Client: What is the target?

Consultant: It is NfuA, an iron-sulfur cluster biogenesis protein from Ignavibacteriota, or possibly one domain of it.

Client: Here is the target sequence: MAQITNEIQKALNNIRPFLQADNGDIELVDITEDGIVKVRLLGDCETCPLSVMTLRAGVERAIMKEVPSVKRVEAINL

And the starting nanobody: DVQLQESGGGLVQAGGSLRLSCAASGSSSDLIGMGWWRQAPGKEREFVARIFGDGSDRLADSVKGRFTISIDSAENTLALQMNRLKPEDTAVYYCFALDYGAYWGQGTQVTVSS

A model of the two together, with the target as the first chain:
């Protein structure tokens, strides 16, 4: 778990600058034993909710590419 | 994997213009967004502009009104039009793309002489 957590944090750090460009951020909330990563998207973007949803999809893809043991990424509501 | 190739940097006098380009190859049709960050010597990398695949853009307050960001979705080519350049715009400009991963270009130097 500690090693997986470190790898996920590194993946988040790689994409965090793009989130912060829209006054956003992301935090790791939980990693389940069955490979589900739970994250919380923070802050707002300049654009409508659709742009926020598009950014969430990109975050999910980036995490799963960098950490193949992750089966899916779920965003926890604000 | 996505490969990013920046071009268009160089030396220009204050008040001048430059146009940066960034060609993305190997990207999918599902490109989430692209943007420009810059880093001056001894400073943190800072946001300049970004644009999503749907065309929505955002520019940093320090460049708003002087810079314009655009993307040719068919070519996956990002552009930054920089007008009324100031010496404080001097930096290495990095292209960024978010696709199935996060990708950075190697950077292109922009130098604005007083």
């Amino acid at each position: 778990m500690a090693q997986i957590t470190n790898e996920i944090q590194k993946a988040l750090n790689n994409i965090r600058p793009f989130l912060q460009a829209d006054n956003g951020d992301i935090e790791l909330v939980d990693i389940t034993e069955d490979g589900i990563v739970k994250v919380r998207l923070l802050g707002d973007c300049e654009t409508c909710p659709l742009s926020v949803m598009t950014l969430r999809a990109g975050v999910e893809r980036a995490i799963m590419k960098e950490v193949p043991s992750v089966k899916r990424v779920e965003a926890i509501n604000l | 994997d996505v490969q990013l190739q920046e071009s268009g940097g160089g030396l220009v006098q204050a008040g001048g213009s430059l146009r940066l380009s960034c060609a993305a190859s190997g990207s999918s049709s599902d490109l989430i967004g692209m943007g420009w960050w810059r880093q001056a010597p001894g400073k943190e990398r800072e946001f300049v502009a970004r644009i999503f695949g749907d065309g929505s853009d955002r520019l940093a307050d320090s460049v708003k009104g002087r810079f314009t960001i655009s993307i040719d979705s068919a070519e996956n080519t990002l552009a930054l039009q920089m007008n009324r350049l100031k010496p404080e715009d001097t930096a290495v400009y990095y292209c960024f793309a978010l696709d199935y991963g996060a990708y950075w270009g190697q950077g292109t130097q922009v130098t604005v002489s007083s």

Where is the site?

Consultant: It spans helical stretches within target residues 14–22 and 54–65, plus the loop at Pro49 and Leu50. Numbering is sequential along each chain, with no antibody scheme. All structures and binding effects here are computed, not measured.

Client: Are the binder's CDR3 swaps Leu98→Gln and Tyr103→Arg gain-of-affinity substitutions?

Consultant: The starting design, our running best for now, has no reliable pose, so its contacts are unknown. These swaps reduce predicted affinity, and the pose stays uncertain.

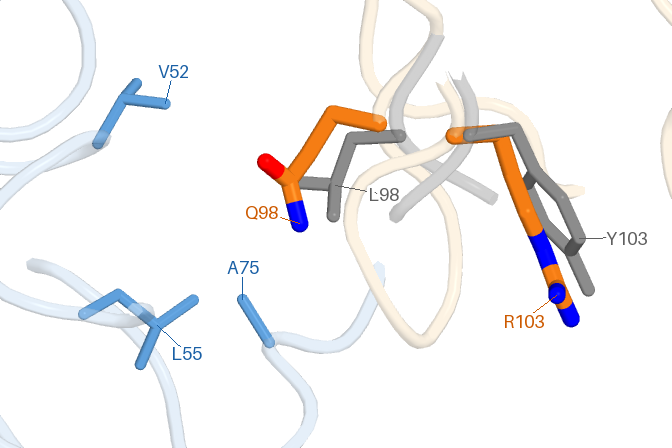
Leu98→Gln and Tyr103→Arg with target Val52, Leu55 and Ala75, the old binder overlaid on the new pose (old side chains gray, new orange, target blue). In every panel, a dashed line is a polar contact in that particular model; the discussion ignores those that don't recur across predictions.

Client: Are Leu98→Asp and Asp99→Tyr likely to make the binder stickier?

Consultant: No, it is predicted to be less sticky. Neither version settles against the target, so contacts offer no explanation.

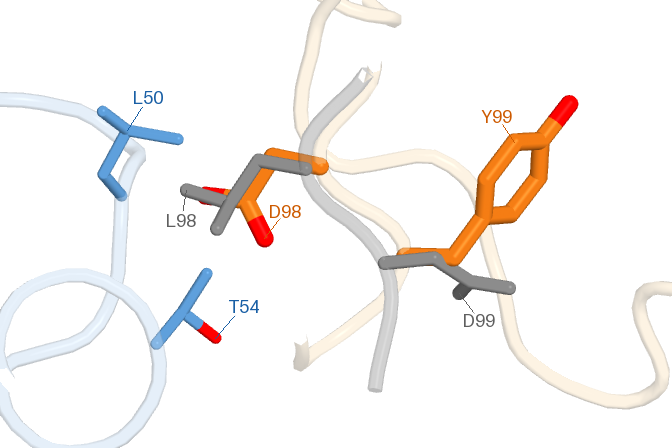
Leu98→Asp and Asp99→Tyr with target Leu50 and Thr54, the old binder overlaid on the new pose.

Client: Which way does binding move with Asp57→Glu in CDR2 and Tyr100→Asp in CDR3?

Consultant: Predicted binding stays about level, so neither swap is kept. Still, a pose emerges, in which binder Asp100 forms a salt bridge with target Lys65 while Glu57 makes no consistent contact.

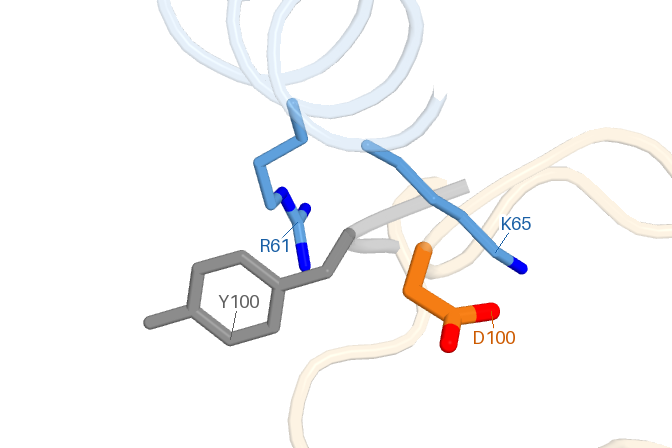
Tyr100→Asp with target Arg61 and Lys65.

Client: Do Leu98→Tyr and Tyr100→Lys gain affinity?

Consultant: No, predicted affinity falls, with no dependable pose. A lysine at 100 might be repelled by target Lys65, though that is conjecture.

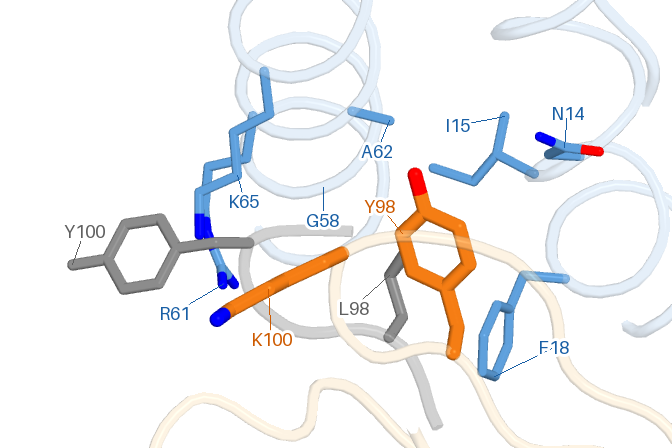
Leu98→Tyr and Tyr100→Lys with target residues including Phe18, Arg61 and Lys65.

Client: Would Asp57→Asn and Arg58→Val make it stickier?

Consultant: No, likely less sticky in the model. Both remove a charge from CDR2, but without a credible pose I cannot say which matters.

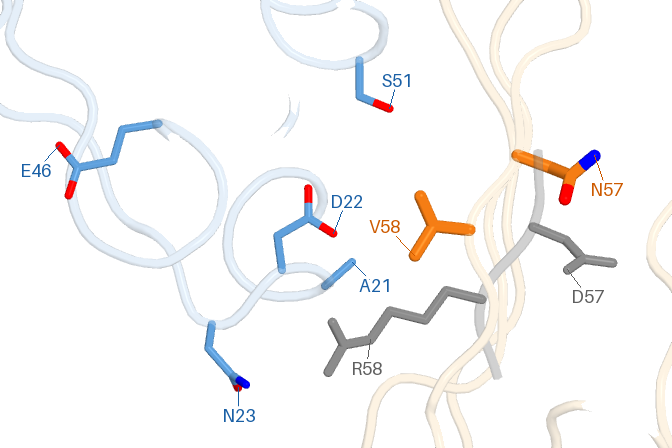
Asp57→Asn and Arg58→Val with target residues including Ala21, Asp22 and Glu46.

Client: What direction does binding take with Ser56→Gly and Ala102→Phe?

Consultant: Downward, by prediction. One swap adds flexibility to CDR2 and the other bulk to CDR3, and the binder's placement remains unresolved.

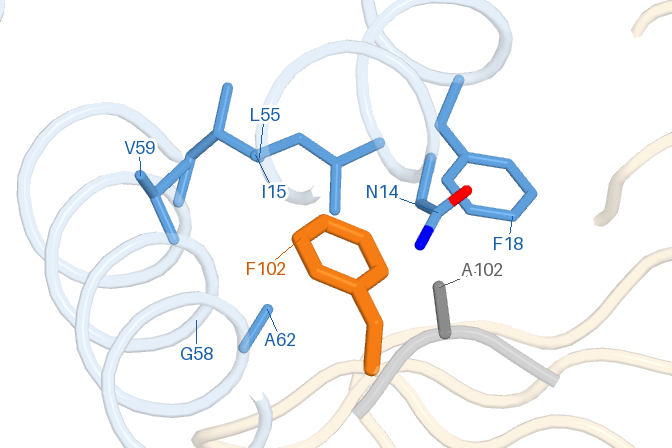
Ala102→Phe with target residues including Asn14, Ile15 and Phe18.

Client: Is there an affinity gain from Asp99→Ile and Gly101→Asp?

Consultant: No, computed affinity drops. This moves a negative charge along CDR3, but yields no trustworthy interface to interpret.

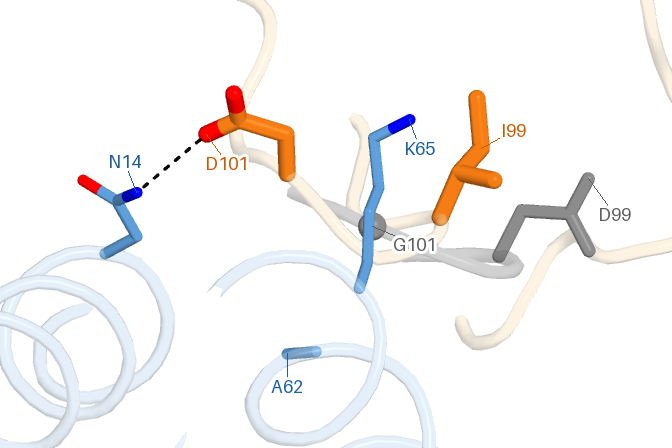
Asp99→Ile and Gly101→Asp with target Asn14, Ala62 and Lys65.

Client: Are Arg58→Tyr and Leu98→Phe likely to add stickiness?

Consultant: No, the prediction is less sticky. The pose is again uncertain, and neither aromatic ring can be judged separately.

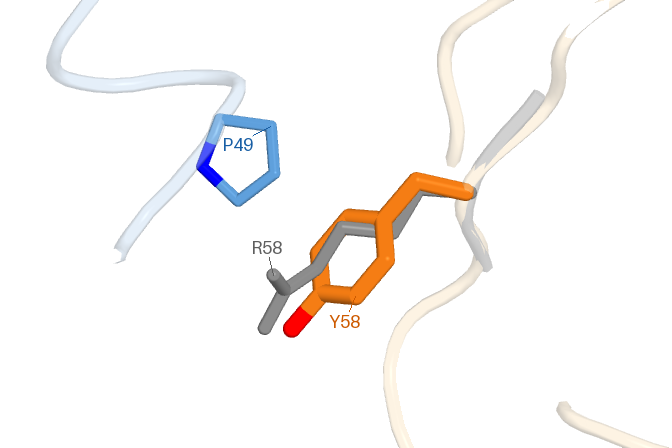
Arg58→Tyr with target Pro49, the old binder overlaid on the new pose.

Client: Which way does binding go when Leu98→Phe is paired with Tyr100→Asp?

Consultant: Upward: predicted binding improves, and this design becomes the running best. Binder Phe98 rests against target Ile15, Phe18 and Gly58, while Asp100 lies against Lys65 and forms a salt bridge with it. A ring on a nonpolar patch beside a charge pair plausibly fixes CDR3 in place. Each swap appeared earlier with another partner and brought no gain, so the credit goes to the combination.

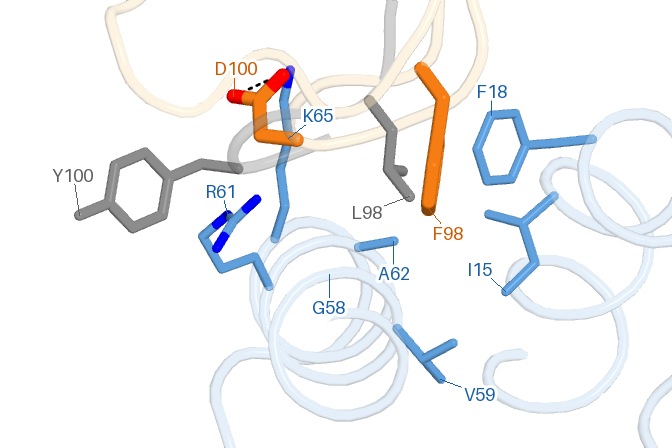
Leu98→Phe and Tyr100→Asp with target residues including Ile15, Phe18, Gly58 and Lys65.

Client: From there, do Phe52→Thr and Asp100→Trp gain affinity?

Consultant: Binder Phe52, in CDR2, touches target Phe18, Cys48, Pro49 and Leu50, and Asp100 pairs with Lys65. The swaps reduce predicted affinity, and the pose becomes unreliable. Giving up a nonpolar ring and a salt bridge together probably costs too much.

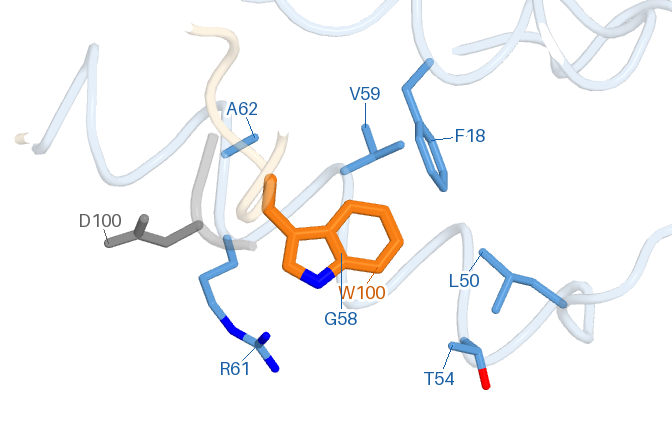
Asp100→Trp with target residues including Phe18, Gly58 and Arg61.

Client: Would Asp30→Val and Phe98→Tyr make it stickier?

Consultant: Binder Asp30, in CDR1, leans on target Arg61 and hydrogen-bonds to it through its own backbone; Phe98 covers the nonpolar patch. The design is predicted to be less sticky, with no settled pose. Tyrosine's hydroxyl may suit that patch poorly, though Val30 could also be responsible.

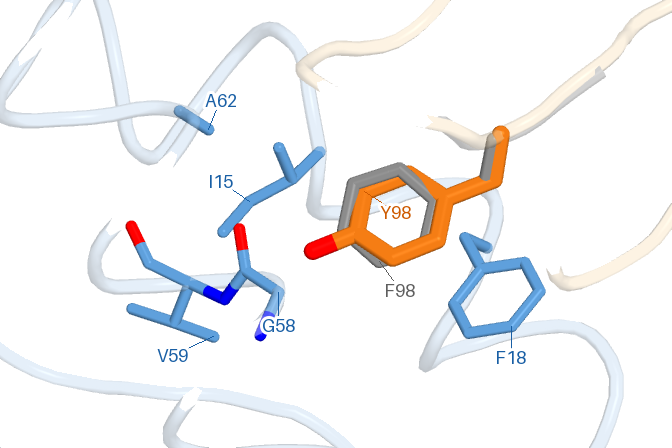
Phe98→Tyr with target residues including Ile15, Phe18 and Val59.

Client: What is the direction for Phe52→Val and Ala102→Thr?

Consultant: Binder Phe52 meets target Phe18 and the loop, while Ala102 only grazes Asn14 and Ile15. Predicted binding hardly changes, so the running best stands. Val52 keeps Phe18, Pro49 and Leu50 but loses Cys48, and Thr102 sits against Asn14 and hydrogen-bonds with it. Elsewhere, binder Arg50 reaches Pro49 and Asp99 forms a salt bridge with Arg61, while Asp30 lets go of Arg61. The gains and losses seem to cancel.

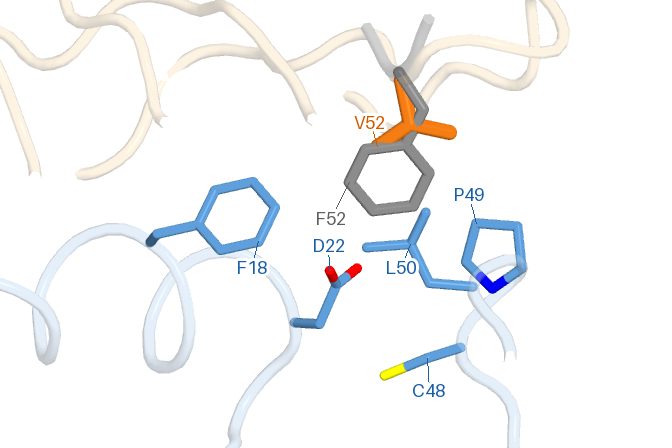
Phe52→Val with target residues including Phe18, Cys48, Pro49 and Leu50.

Client: Are Phe98→Trp and Asp100→Leu gain-of-affinity swaps?

Consultant: These binder residues hold the nonpolar patch and target Lys65, respectively. Predicted affinity declines, and no convincing pose remains. Tryptophan may be too large, and leucine cannot form a salt bridge; either could explain it.

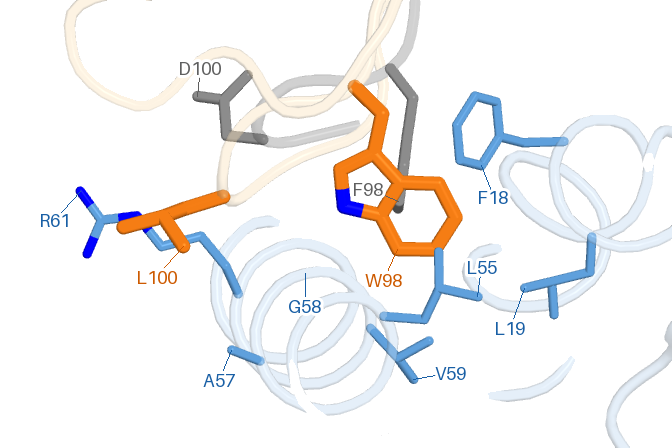
Phe98→Trp and Asp100→Leu with target residues including Phe18, Gly58 and Arg61.

Client: Is it likely to be stickier with Ile32→Trp and Ser56→Leu?

Consultant: Binder Ile32 touches target Phe18, and Ser56 touches Pro49. The design is expected to be less sticky, and its pose is doubtful. Both swaps add bulk where contact already exists, so crowding is a plausible cause.

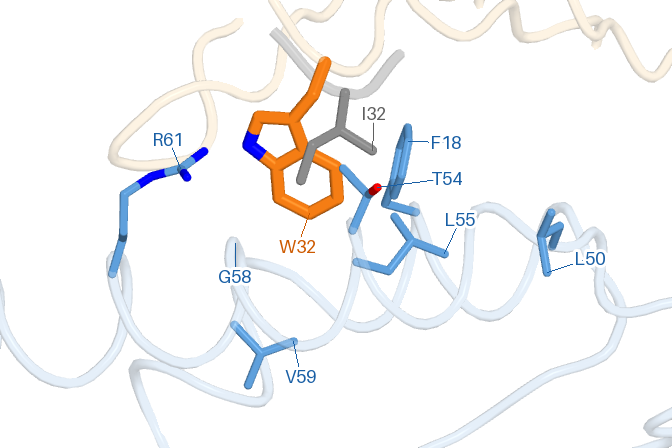
Ile32→Trp with target residues including Phe18, Leu50 and Leu55.

Client: Which way does binding move with Asp30→Gly and Ile32→Val?

Consultant: Binder Asp30 lies against target Arg61, and Ile32 against Phe18. Predicted binding moves sharply upward, giving a new running best. Gly30 no longer rests on Arg61 but keeps the backbone hydrogen bond, and Val32 still touches Phe18. Elsewhere, binder Trp37 gains contact with target Ala21, Phe98 with Val59, and Ala102 settles onto Asn14. A slimmer CDR1 may let the whole face seat better, though the swaps' contributions cannot be separated.

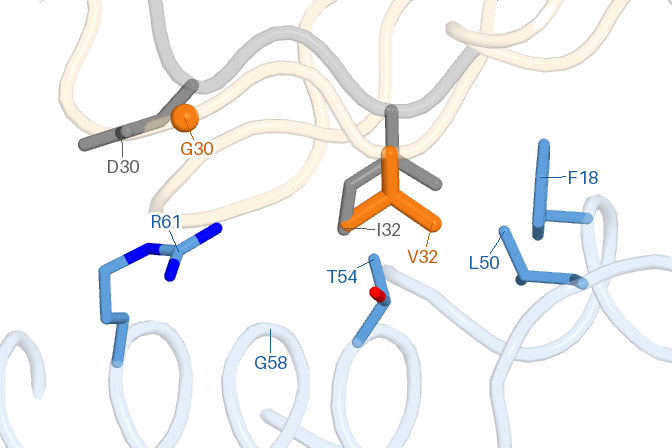
Asp30→Gly and Ile32→Val with target residues including Phe18 and Arg61.

Client: Do Ser29→Ile and Arg58→His bring an affinity gain?

Consultant: Binder Ser29 just brushes target Arg61, while Arg58 lies against Asp22 and forms salt bridges with Asp22 and Glu46. The swaps lower predicted affinity. Ile29 now rests on Arg61, and His58 touches Asp22 without the salt bridges. Binder Val32 gains target Thr54 and Leu55, and Arg50 bonds to the Phe18 backbone, but Trp37 loses Ala21 and Phe52 loses Leu50. Trading arginine for mostly neutral histidine beside acidic residues may outweigh the added packing.

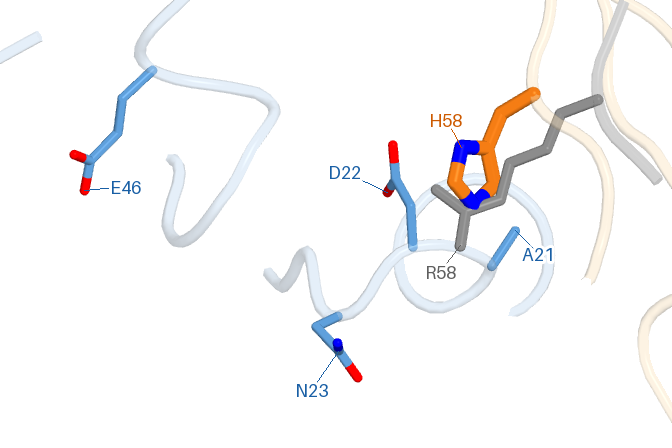
Arg58→His with target Ala21, Asp22, Asn23 and Glu46.

Client: Are Gly30→Glu and Asp99→Leu likely to make it stickier?

Consultant: Both binder residues hydrogen-bond to target Arg61 through their backbones. Yes, it is predicted to be stickier, and becomes the running best. Both bonds persist, as backbone bonds can when side chains change, and binder Ser29 now rests against Arg61. Glutamate may suit the positive surroundings, but it shows no salt bridge, so the contacts explain little of the gain.

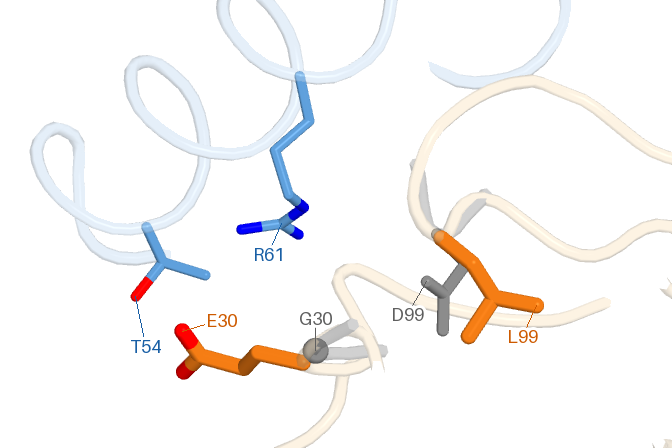
Gly30→Glu and Asp99→Leu with target Thr54 and Arg61.

Client: What direction does binding take with Gly33→Pro and Arg58→Lys?

Consultant: Binder Gly33 scarcely meets target Phe18, and Arg58 here hydrogen-bonds to the backbone of Ala21. Predicted binding goes steeply downward. Lys58 keeps that bond, Pro33 presses on Phe18, and binder Trp104 bonds to the backbone of target Asn14. However, Ser29 and Glu30 lose Arg61, and Val32 loses Phe18. Those losses cluster in CDR1, suggesting that rigid proline distorts the loop, though lysine may contribute.

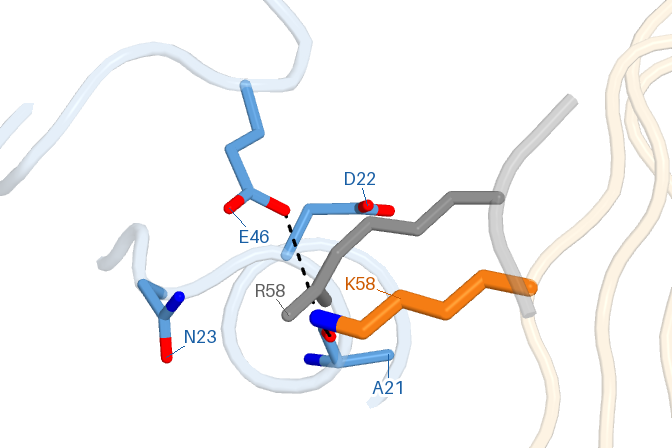
Arg58→Lys with target Ala21, Asp22, Asn23 and Glu46.

Client: Which design is best overall?

Consultant: The one carrying Asp30→Glu, Ile32→Val, Leu98→Phe, Asp99→Leu and Tyr100→Asp relative to the start. It is predicted to bind far better, with a confidently modelled interface.

Its sequence is: DVQLQESGGGLVQAGGSLRLSCAASGSSSELVGMGWWRQAPGKEREFVARIFGDGSDRLADSVKGRFTISIDSAENTLALQMNRLKPEDTAVYYCFAFLDGAYWGQGTQVTVSS

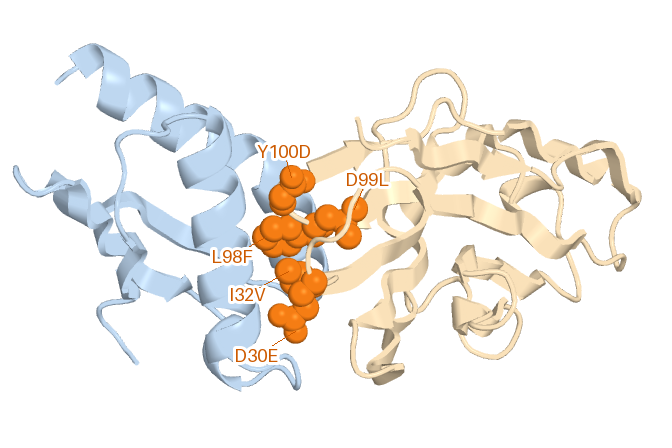
The whole final complex, target pale blue and binder pale orange, with side chains that differ from the start as orange spheres.

Client: So what does this target want from a binder?

Consultant: The predictions favor a nonpolar center with polar edges. Target Phe18 is the hub, surrounded by binder Val32, Trp37, Phe52, Phe96 and Phe98. Phenylalanine suits position 98, where it also covers target Ile15, Gly58 and Val59. A hydrophobic residue at 52 meets Pro49 and Leu50, and the binder's framework residues Trp37, Phe47 and Trp104 cover target Pro17 and Ala21 between them.

At the basic edge, they favor aspartate at binder position 100 for target Lys65, which also hydrogen-bonds with Tyr103. Target Arg61 takes backbone bonds from binder Glu30 and Leu99. At the acidic edge, they favor arginines: binder Arg50 pairs with Asp22, and Arg58 bonds to the Ala21 backbone.

They disfavor designs with bulky residues at binder positions 32 and 56, proline at 33, polar or larger side chains at 98, or replacements for Arg58 or Asp100. Since every swap came with a partner, those cautions apply most firmly to the combinations tried.